User: What surface does this minibinder cover on its target, an AAA+ ATPase domain-containing protein from Bacteroidota?

Target: MPFFQERPGKISQIRKFNTRFNNPYLRIMIFLLTGDSGSGKTTLLKELASQFTANGIITGGFTAPGSWLNGKRSGFTLHDLYNKLDYVLAETGKSGSEMYGRFVFNEETLKSGNHLLSTQAAQNDIDLIVVDEVGPYELSGKGWAPALNILAKSPRPQIWAVRPELIADVQSSWAFTPSAVFPVLHQKADDIFQKICKQCNFPLK

Starting binder: MRIPFNLYEAESDEGDLIVALRYDVDTGEAEVIIYDLDTLEYVEGDLSLSRAVVESDELLTEVALREAERYLRERR

Modelled complex:
Amino acid sequence: MPFFQERPGKISQIRKFNTRFNNPYLRIMIFLLTGDSGSGKTTLLKELASQFTANGIITGGFTAPGSWLNGKRSGFTLHDLYNKLDYVLAETGKSGSEMYGRFVFNEETLKSGNHLLSTQAAQNDIDLIVVDEVGPYELSGKGWAPALNILAKSPRPQIWAVRPELIADVQSSWAFTPSAVFPVLHQKADDIFQKICKQCNFPLK
Amino acid sequence: MRIPFNLYEAESDEGDLIVALRYDVDTGEAEVIIYDLDTLEYVEGDLSLSRAVVESDELLTEVALREAERYLRERR
């Protein structure tokens, strides 16, 4: 049996990604959906995702709906919009290595979610990426921050949910100008949907 | 004013990478980002690409391949 020394750093396969609606000269398009904690950002993102799906526009990324116990928020679920899978993202707990406030984050969910966001940014059939939410945890370099470093430079259209007081910090941290900022208050999902589709050249109806 | 943005997935026995190559067709100035899907870390770099490279999908892919292989060698 011959011995062959494996060459370090050898890439066995490389492939380029395309998008269905991508113009190679399109600008990076990040839309911000903004509102206070508990103002309905996740609900509006779910409505938007439903409208995109109904029109054949494939969404990736995540929503992070709250979990409730006895009328009190007990954690968050990560809902993968593309694969239609749920993961425990955070729960109220006594201790853990990934804590923010009273929540302990699930380390495997954070690792898997960062991997999925980064991979989905490069998937040819995904038209738009949803990130719910970019907040103080991400601004500290944790949570989704590793994947956001890739996403902020991706040509894939994206919606980031951000609290109003954090918008300037988020724009500075990832060095972008948003294509539009949509306050949750006084906005209908259909109006936001139409504006995003127009700017992204997504087919309408 | 548009700046093309190519994404690649590079597979290896030492791990998989996302390579993002953003480049200005007119000037040849480019930015490469390599995201390590195993460590969840990234490295940024700047490149200068010739006109022949910016006009060739095959040569742009070769640039991405070389940057990915360089990253894997340097990670060790």

Model: The modelled site spans an exposed strand, neighbouring helices and nearby loops. All structures and binding effects here are computed, not measured.

User: The first trial changes the binder's leucine 7 to valine and tyrosine 42 to glutamate. What happens?

Model: The starting design has no reliable placement, so its contacts are unknown. Predicted affinity increases, and both replacements enter the current lead. Val7 pairs backbones with target Phe17 and touches Ala122, while Glu42 lies against target Pro146 and hydrogen-bonds to Asn149. Either replacement could be responsible.

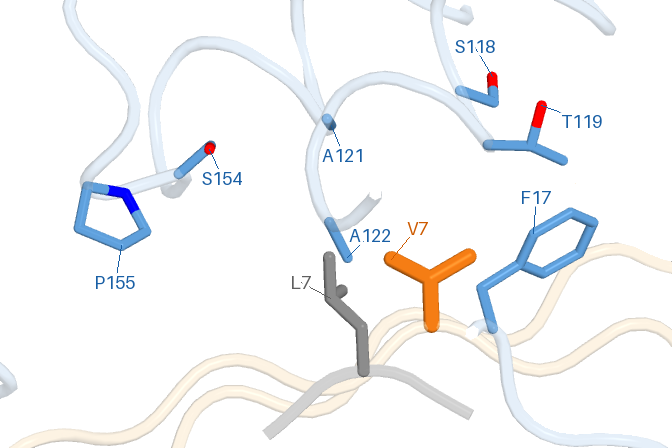
Leucine 7 to valine near target Phe17 and Ala122, with the old side chain gray, the new orange and target residues blue. Only one of the repeated predictions is pictured each time, with dashes for its possible hydrogen bonds; a bond that most other predictions lack is treated as absent in the text.

User: And tyrosine 35 to threonine?

Model: Tyr35 rests against target Asn114 and Pro146. The variant is a far poorer predicted binder, with no dependable pose. Threonine is probably too small and polar to cover this patch.

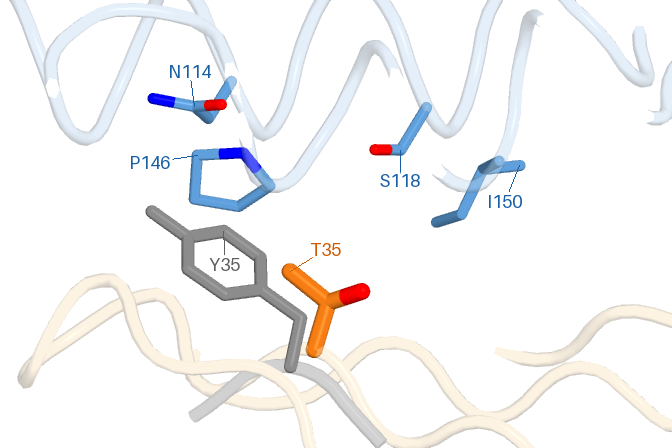
Tyrosine 35 to threonine near target Asn114 and Pro146.

User: What about proline 4 to isoleucine?

Model: Pro4 makes no consistent target contact. The replacement is predicted to be beneficial and is kept. Ile4 only grazes target Phe21, so the gain may come from isoleucine suiting a strand better than proline.

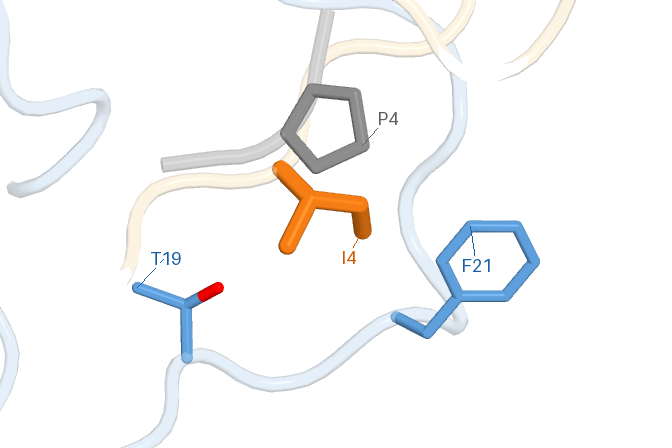
Proline 4 to isoleucine near target Thr19 and Phe21.

User: Phenylalanine 5 to isoleucine, with aspartate 38 to asparagine?

Model: Phe5 nestles among target Ala121, Ala122, Ile150, Lys153, Ser154 and Pro155, while Asp38 brushes target Lys111. Predicted affinity decreases sharply and the pose becomes uncertain. This trial alone cannot separate the replacements.

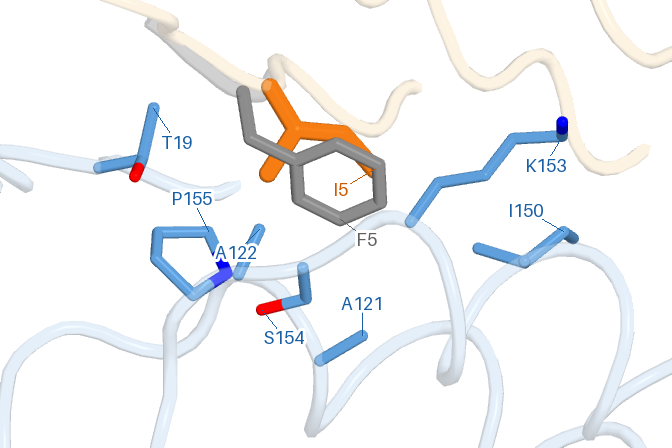
Phenylalanine 5 to isoleucine near target Ala122, Ile150 and Pro155.

User: And phenylalanine 5 to isoleucine alone?

Model: Phe5 starts in that same pocket. The variant is predicted to bind much worse, again without a reliable placement, so this replacement suffices for the loss. A shorter, branched side chain probably cannot fill the ring's space.

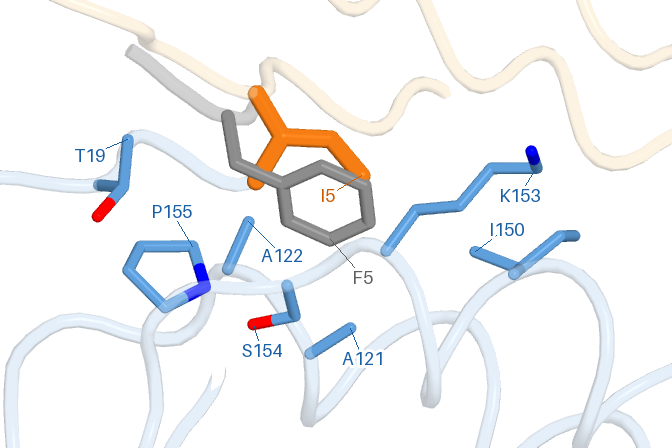
Phenylalanine 5 to isoleucine near target Ala121, Lys153 and Ser154.

User: What does returning glutamate 42 to tyrosine do?

Model: Glu42 touches target Pro146 and hydrogen-bonds to Asn149. The reversal is inferior by the score. Tyrosine still meets Asn149 but loses the hydrogen bond and the Pro146 contact, suggesting that glutamate fits this partly polar spot better.

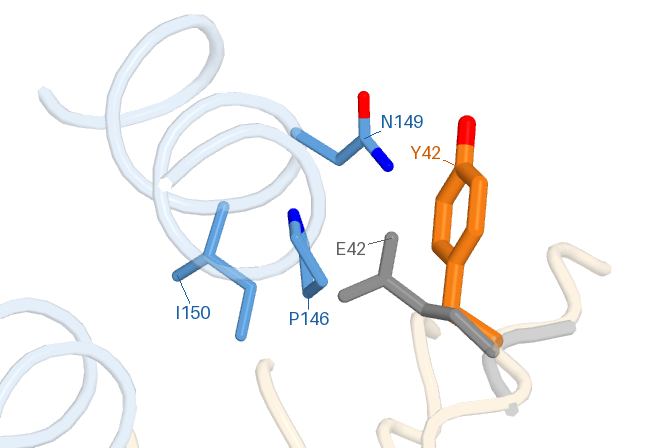
Glutamate 42 to tyrosine near target Pro146 and Asn149.

User: Glutamate 31 to histidine?

Model: Glu31 forms a salt bridge with target Lys153. The variant is a better predicted binder and becomes the current lead. His31 lies against that lysine instead. Elsewhere, binder Ile3 reaches target Pro155, Glu14 pairs with target Lys10, and Leu65 meets target Arg7, so the benefit may be indirect.

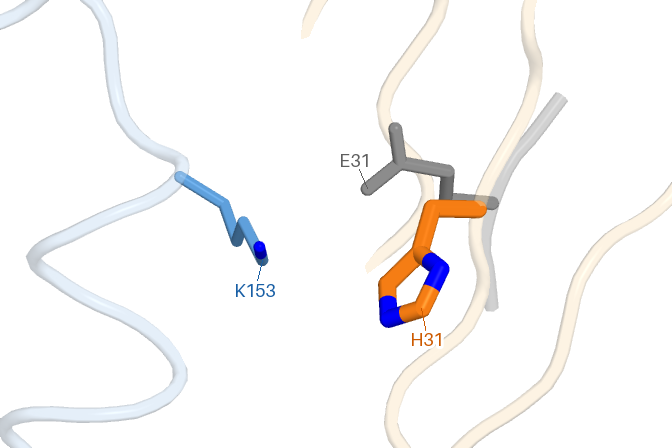
Glutamate 31 to histidine beside target Lys153.

User: How about arginine 2 to histidine with phenylalanine 5 to tyrosine?

Model: Arg2 has no persistent target partner, and Phe5 occupies its pocket. Together the replacements are predicted to be strongly deleterious, leaving no trustworthy pose. Tyrosine's hydroxyl may be hard to bury, but the change at position 2 could also be responsible.

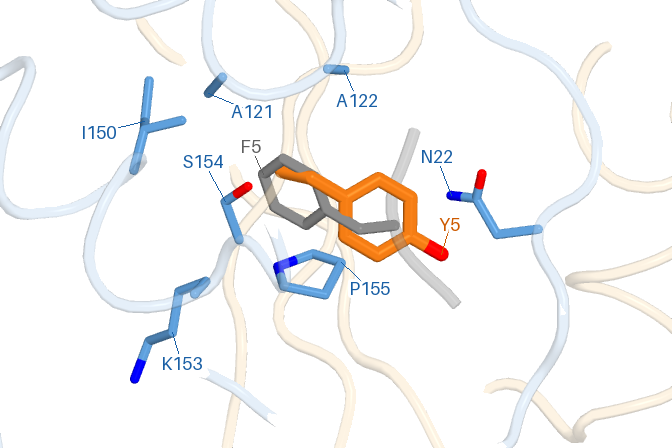
Phenylalanine 5 to tyrosine, overlaid on the earlier pose, near target Ala122 and Pro155.

User: Arginine 2 to tyrosine?

Model: Arg2 sits in a loop, without lasting target contacts. Predicted affinity decreases greatly, and no placement is reliable. The contacts do not explain this.

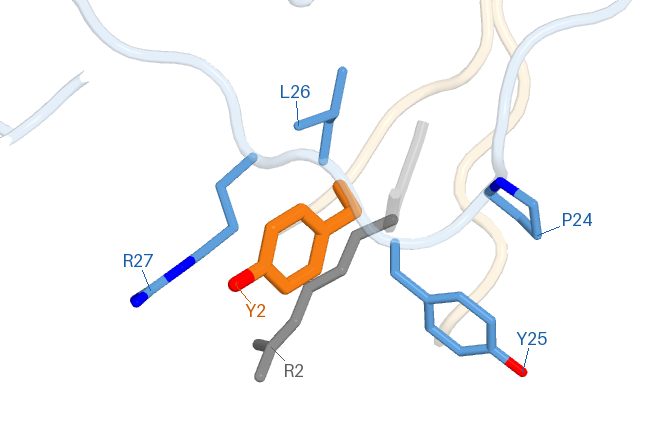
Arginine 2 to tyrosine, overlaid on the earlier pose, near target Tyr25 and Arg27.

User: And arginine 2 to glutamate?

Model: Starting from the same unpartnered arginine, the variant is far inferior by the score, and its pose is unresolved. Since aromatic and acidic replacements both fare badly, arginine may support the binder's own structure, though that is conjecture.

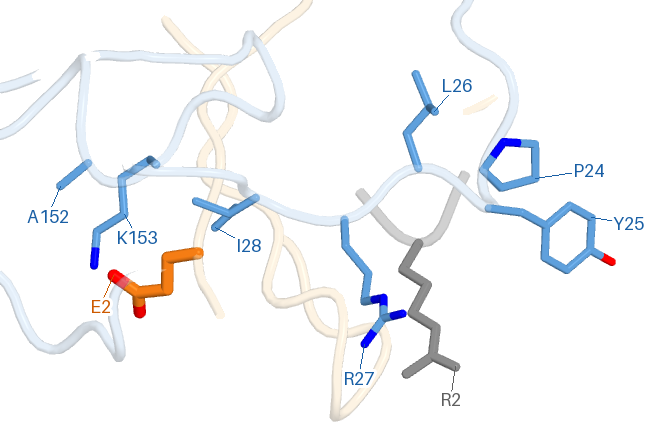
Arginine 2 to glutamate, overlaid on the earlier pose, near target Arg27 and Lys153.

User: What about tyrosine 35 to leucine?

Model: Tyr35 still contacts target Asn114 and Pro146. This variant is predicted to bind better and is carried forward. Leu35 meets target Ile150, while binder Leu40 reaches target Asn114 and Asp38 gains a backbone hydrogen bond with target Lys111. Given threonine's result, the position seems to need nonpolar bulk, though not necessarily a ring.

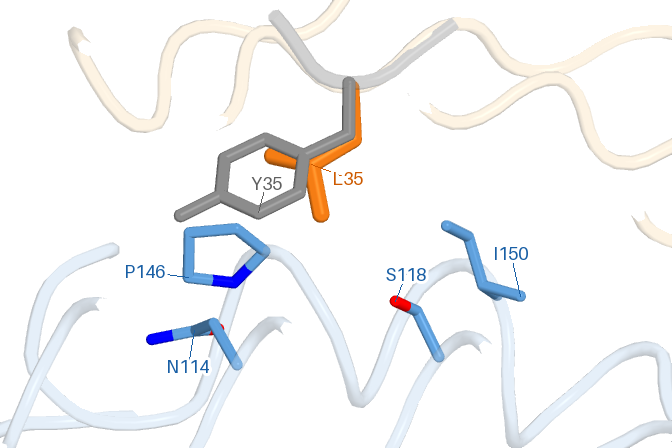
Tyrosine 35 to leucine near target Asn114, Pro146 and Ile150.

User: Valine 7 to tyrosine, with alanine 20 to tryptophan?

Model: Val7 pairs backbones with target Phe17 and touches both it and Ala122. Ala20 touches target Ile150. The result is a much poorer predicted binder. Tyr7 adds target Thr19 and a hydrogen bond to Ser154, and Trp20 adds target Lys153, but binder Phe5 loses target Ala121, Ala122 and Lys153. One or both large rings probably crowd it out of its pocket.

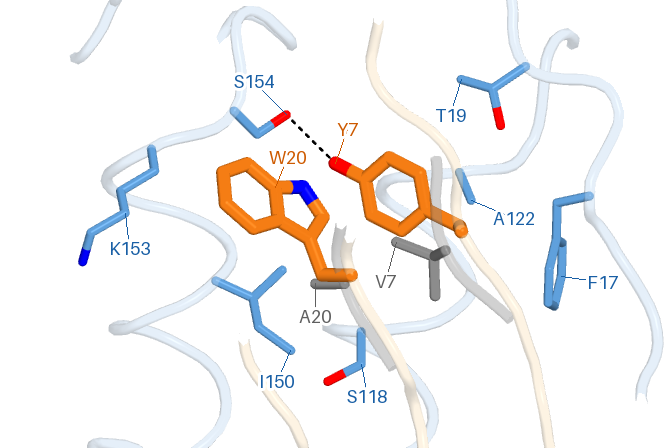
Valine 7 to tyrosine and alanine 20 to tryptophan near target Phe17, Ala122 and Ile150.

User: Glutamate 9 to arginine?

Model: Glu9 pairs backbones with target Arg15 and hydrogen-bonds to His115. The replacement is predicted to be deleterious. Arg9 keeps both interactions and touches target Phe17, but brings a positive charge close to Arg15, which probably repels it.

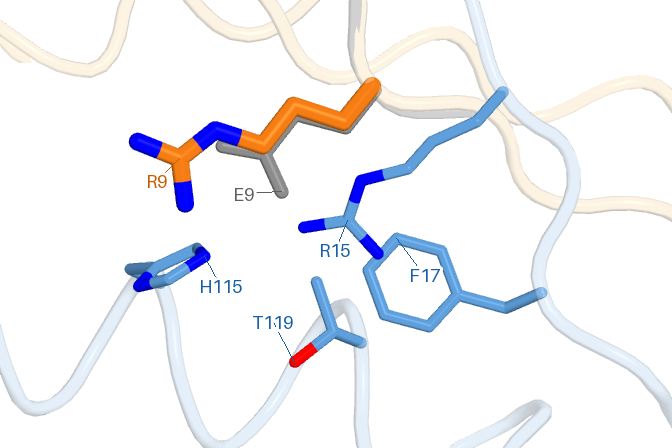
Glutamate 9 to arginine near target Arg15, Phe17 and His115.

User: And glutamate 9 to serine?

Model: Glu9 begins with the same links to target Arg15 and His115. Predicted affinity decreases here too. Serine keeps the backbone pairing but loses the His115 bond. Together, these trials suggest a need for both reach and negative charge.

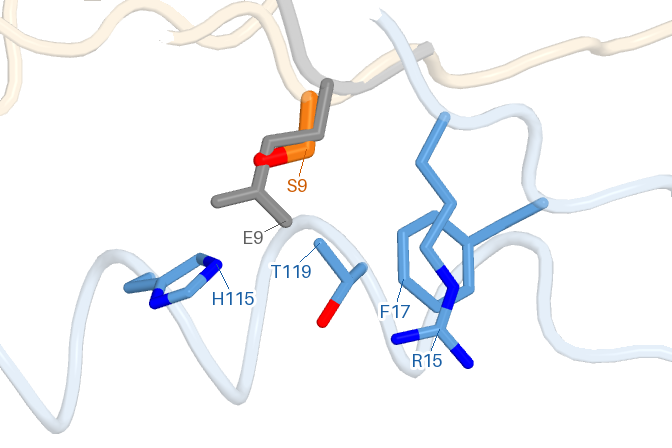
Glutamate 9 to serine near target Arg15 and His115.

User: Isoleucine 33 to serine, with leucine 65 to valine?

Model: Ile33 contacts target Ile150 and Lys153, and Leu65 contacts target Ile11. The pair is superior by the score and joins the current lead. Ser33 retains Ile150, Val65 retains Ile11, and binder Glu44 gains a salt bridge with target Lys153. Smaller side chains may let the surfaces settle together, but neither replacement can be credited alone.

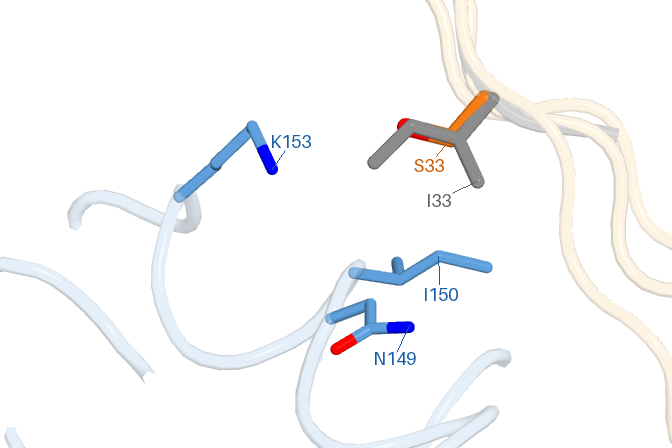
Isoleucine 33 to serine near target Ile150 and Lys153.

User: What about returning histidine 31 to glutamate?

Model: His31 leans on target Lys153. The replacement is predicted to be neutral, so histidine stays. Glu31 restores the salt bridge, perhaps to little effect because binder Glu44 now supplies one. Histidine's earlier advantage seems to depend on the surrounding sequence.

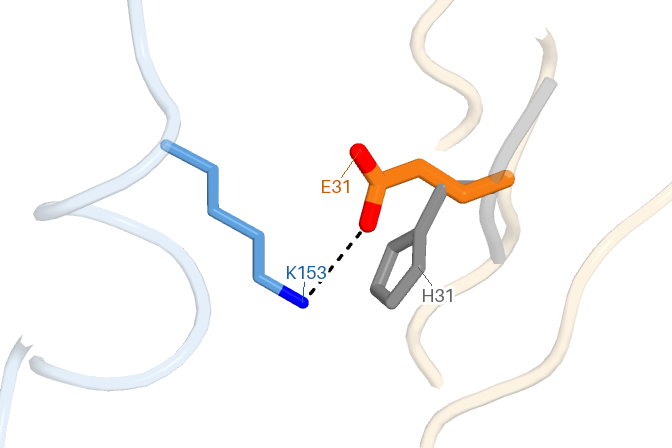
Histidine 31 to glutamate beside target Lys153.

User: Which design is best overall?

Model: It carries Ile4, Val7, His31, Ser33, Leu35, Glu42 and Val65. It is predicted to bind far better than the start, with a confidently modelled interface.

Final binder: MRIIFNVYEAESDEGDLIVALRYDVDTGEAHVSILDLDTLEEVEGDLSLSRAVVESDELLTEVAVREAERYLRERR

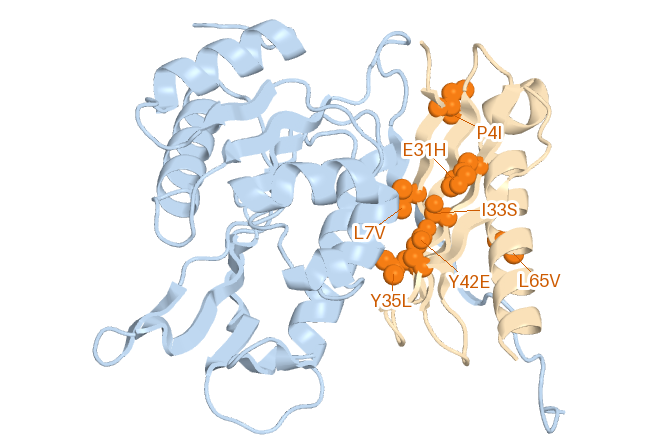
The final complex, with the target pale blue, the binder pale orange and side chains that differ from the start as orange spheres.

User: What does this target want from a binder?

Model: The predictions favor a strand whose positions 5, 7, 9 and 11 pair with the target's backbone between Ser12 and Thr19. Phenylalanine suits position 5, in the pocket around target Ala122 and Pro155, with isoleucine at 4 and compact residues at 7 and 20 nearby. They also favor glutamate at 9 near target Arg15 and His115, leucine at 35 against target Ile150, and glutamate at 42 beside target Asn149. The binder's helix covers target Ile11 with nonpolar side chains, and target Lys153 accepts histidine or glutamate at 31.

They disfavor replacing binder Arg2, putting isoleucine at 5 or threonine at 35, using arginine or serine at 9, and placing large rings at both 7 and 20, where added contacts appear to cost Phe5 its pocket.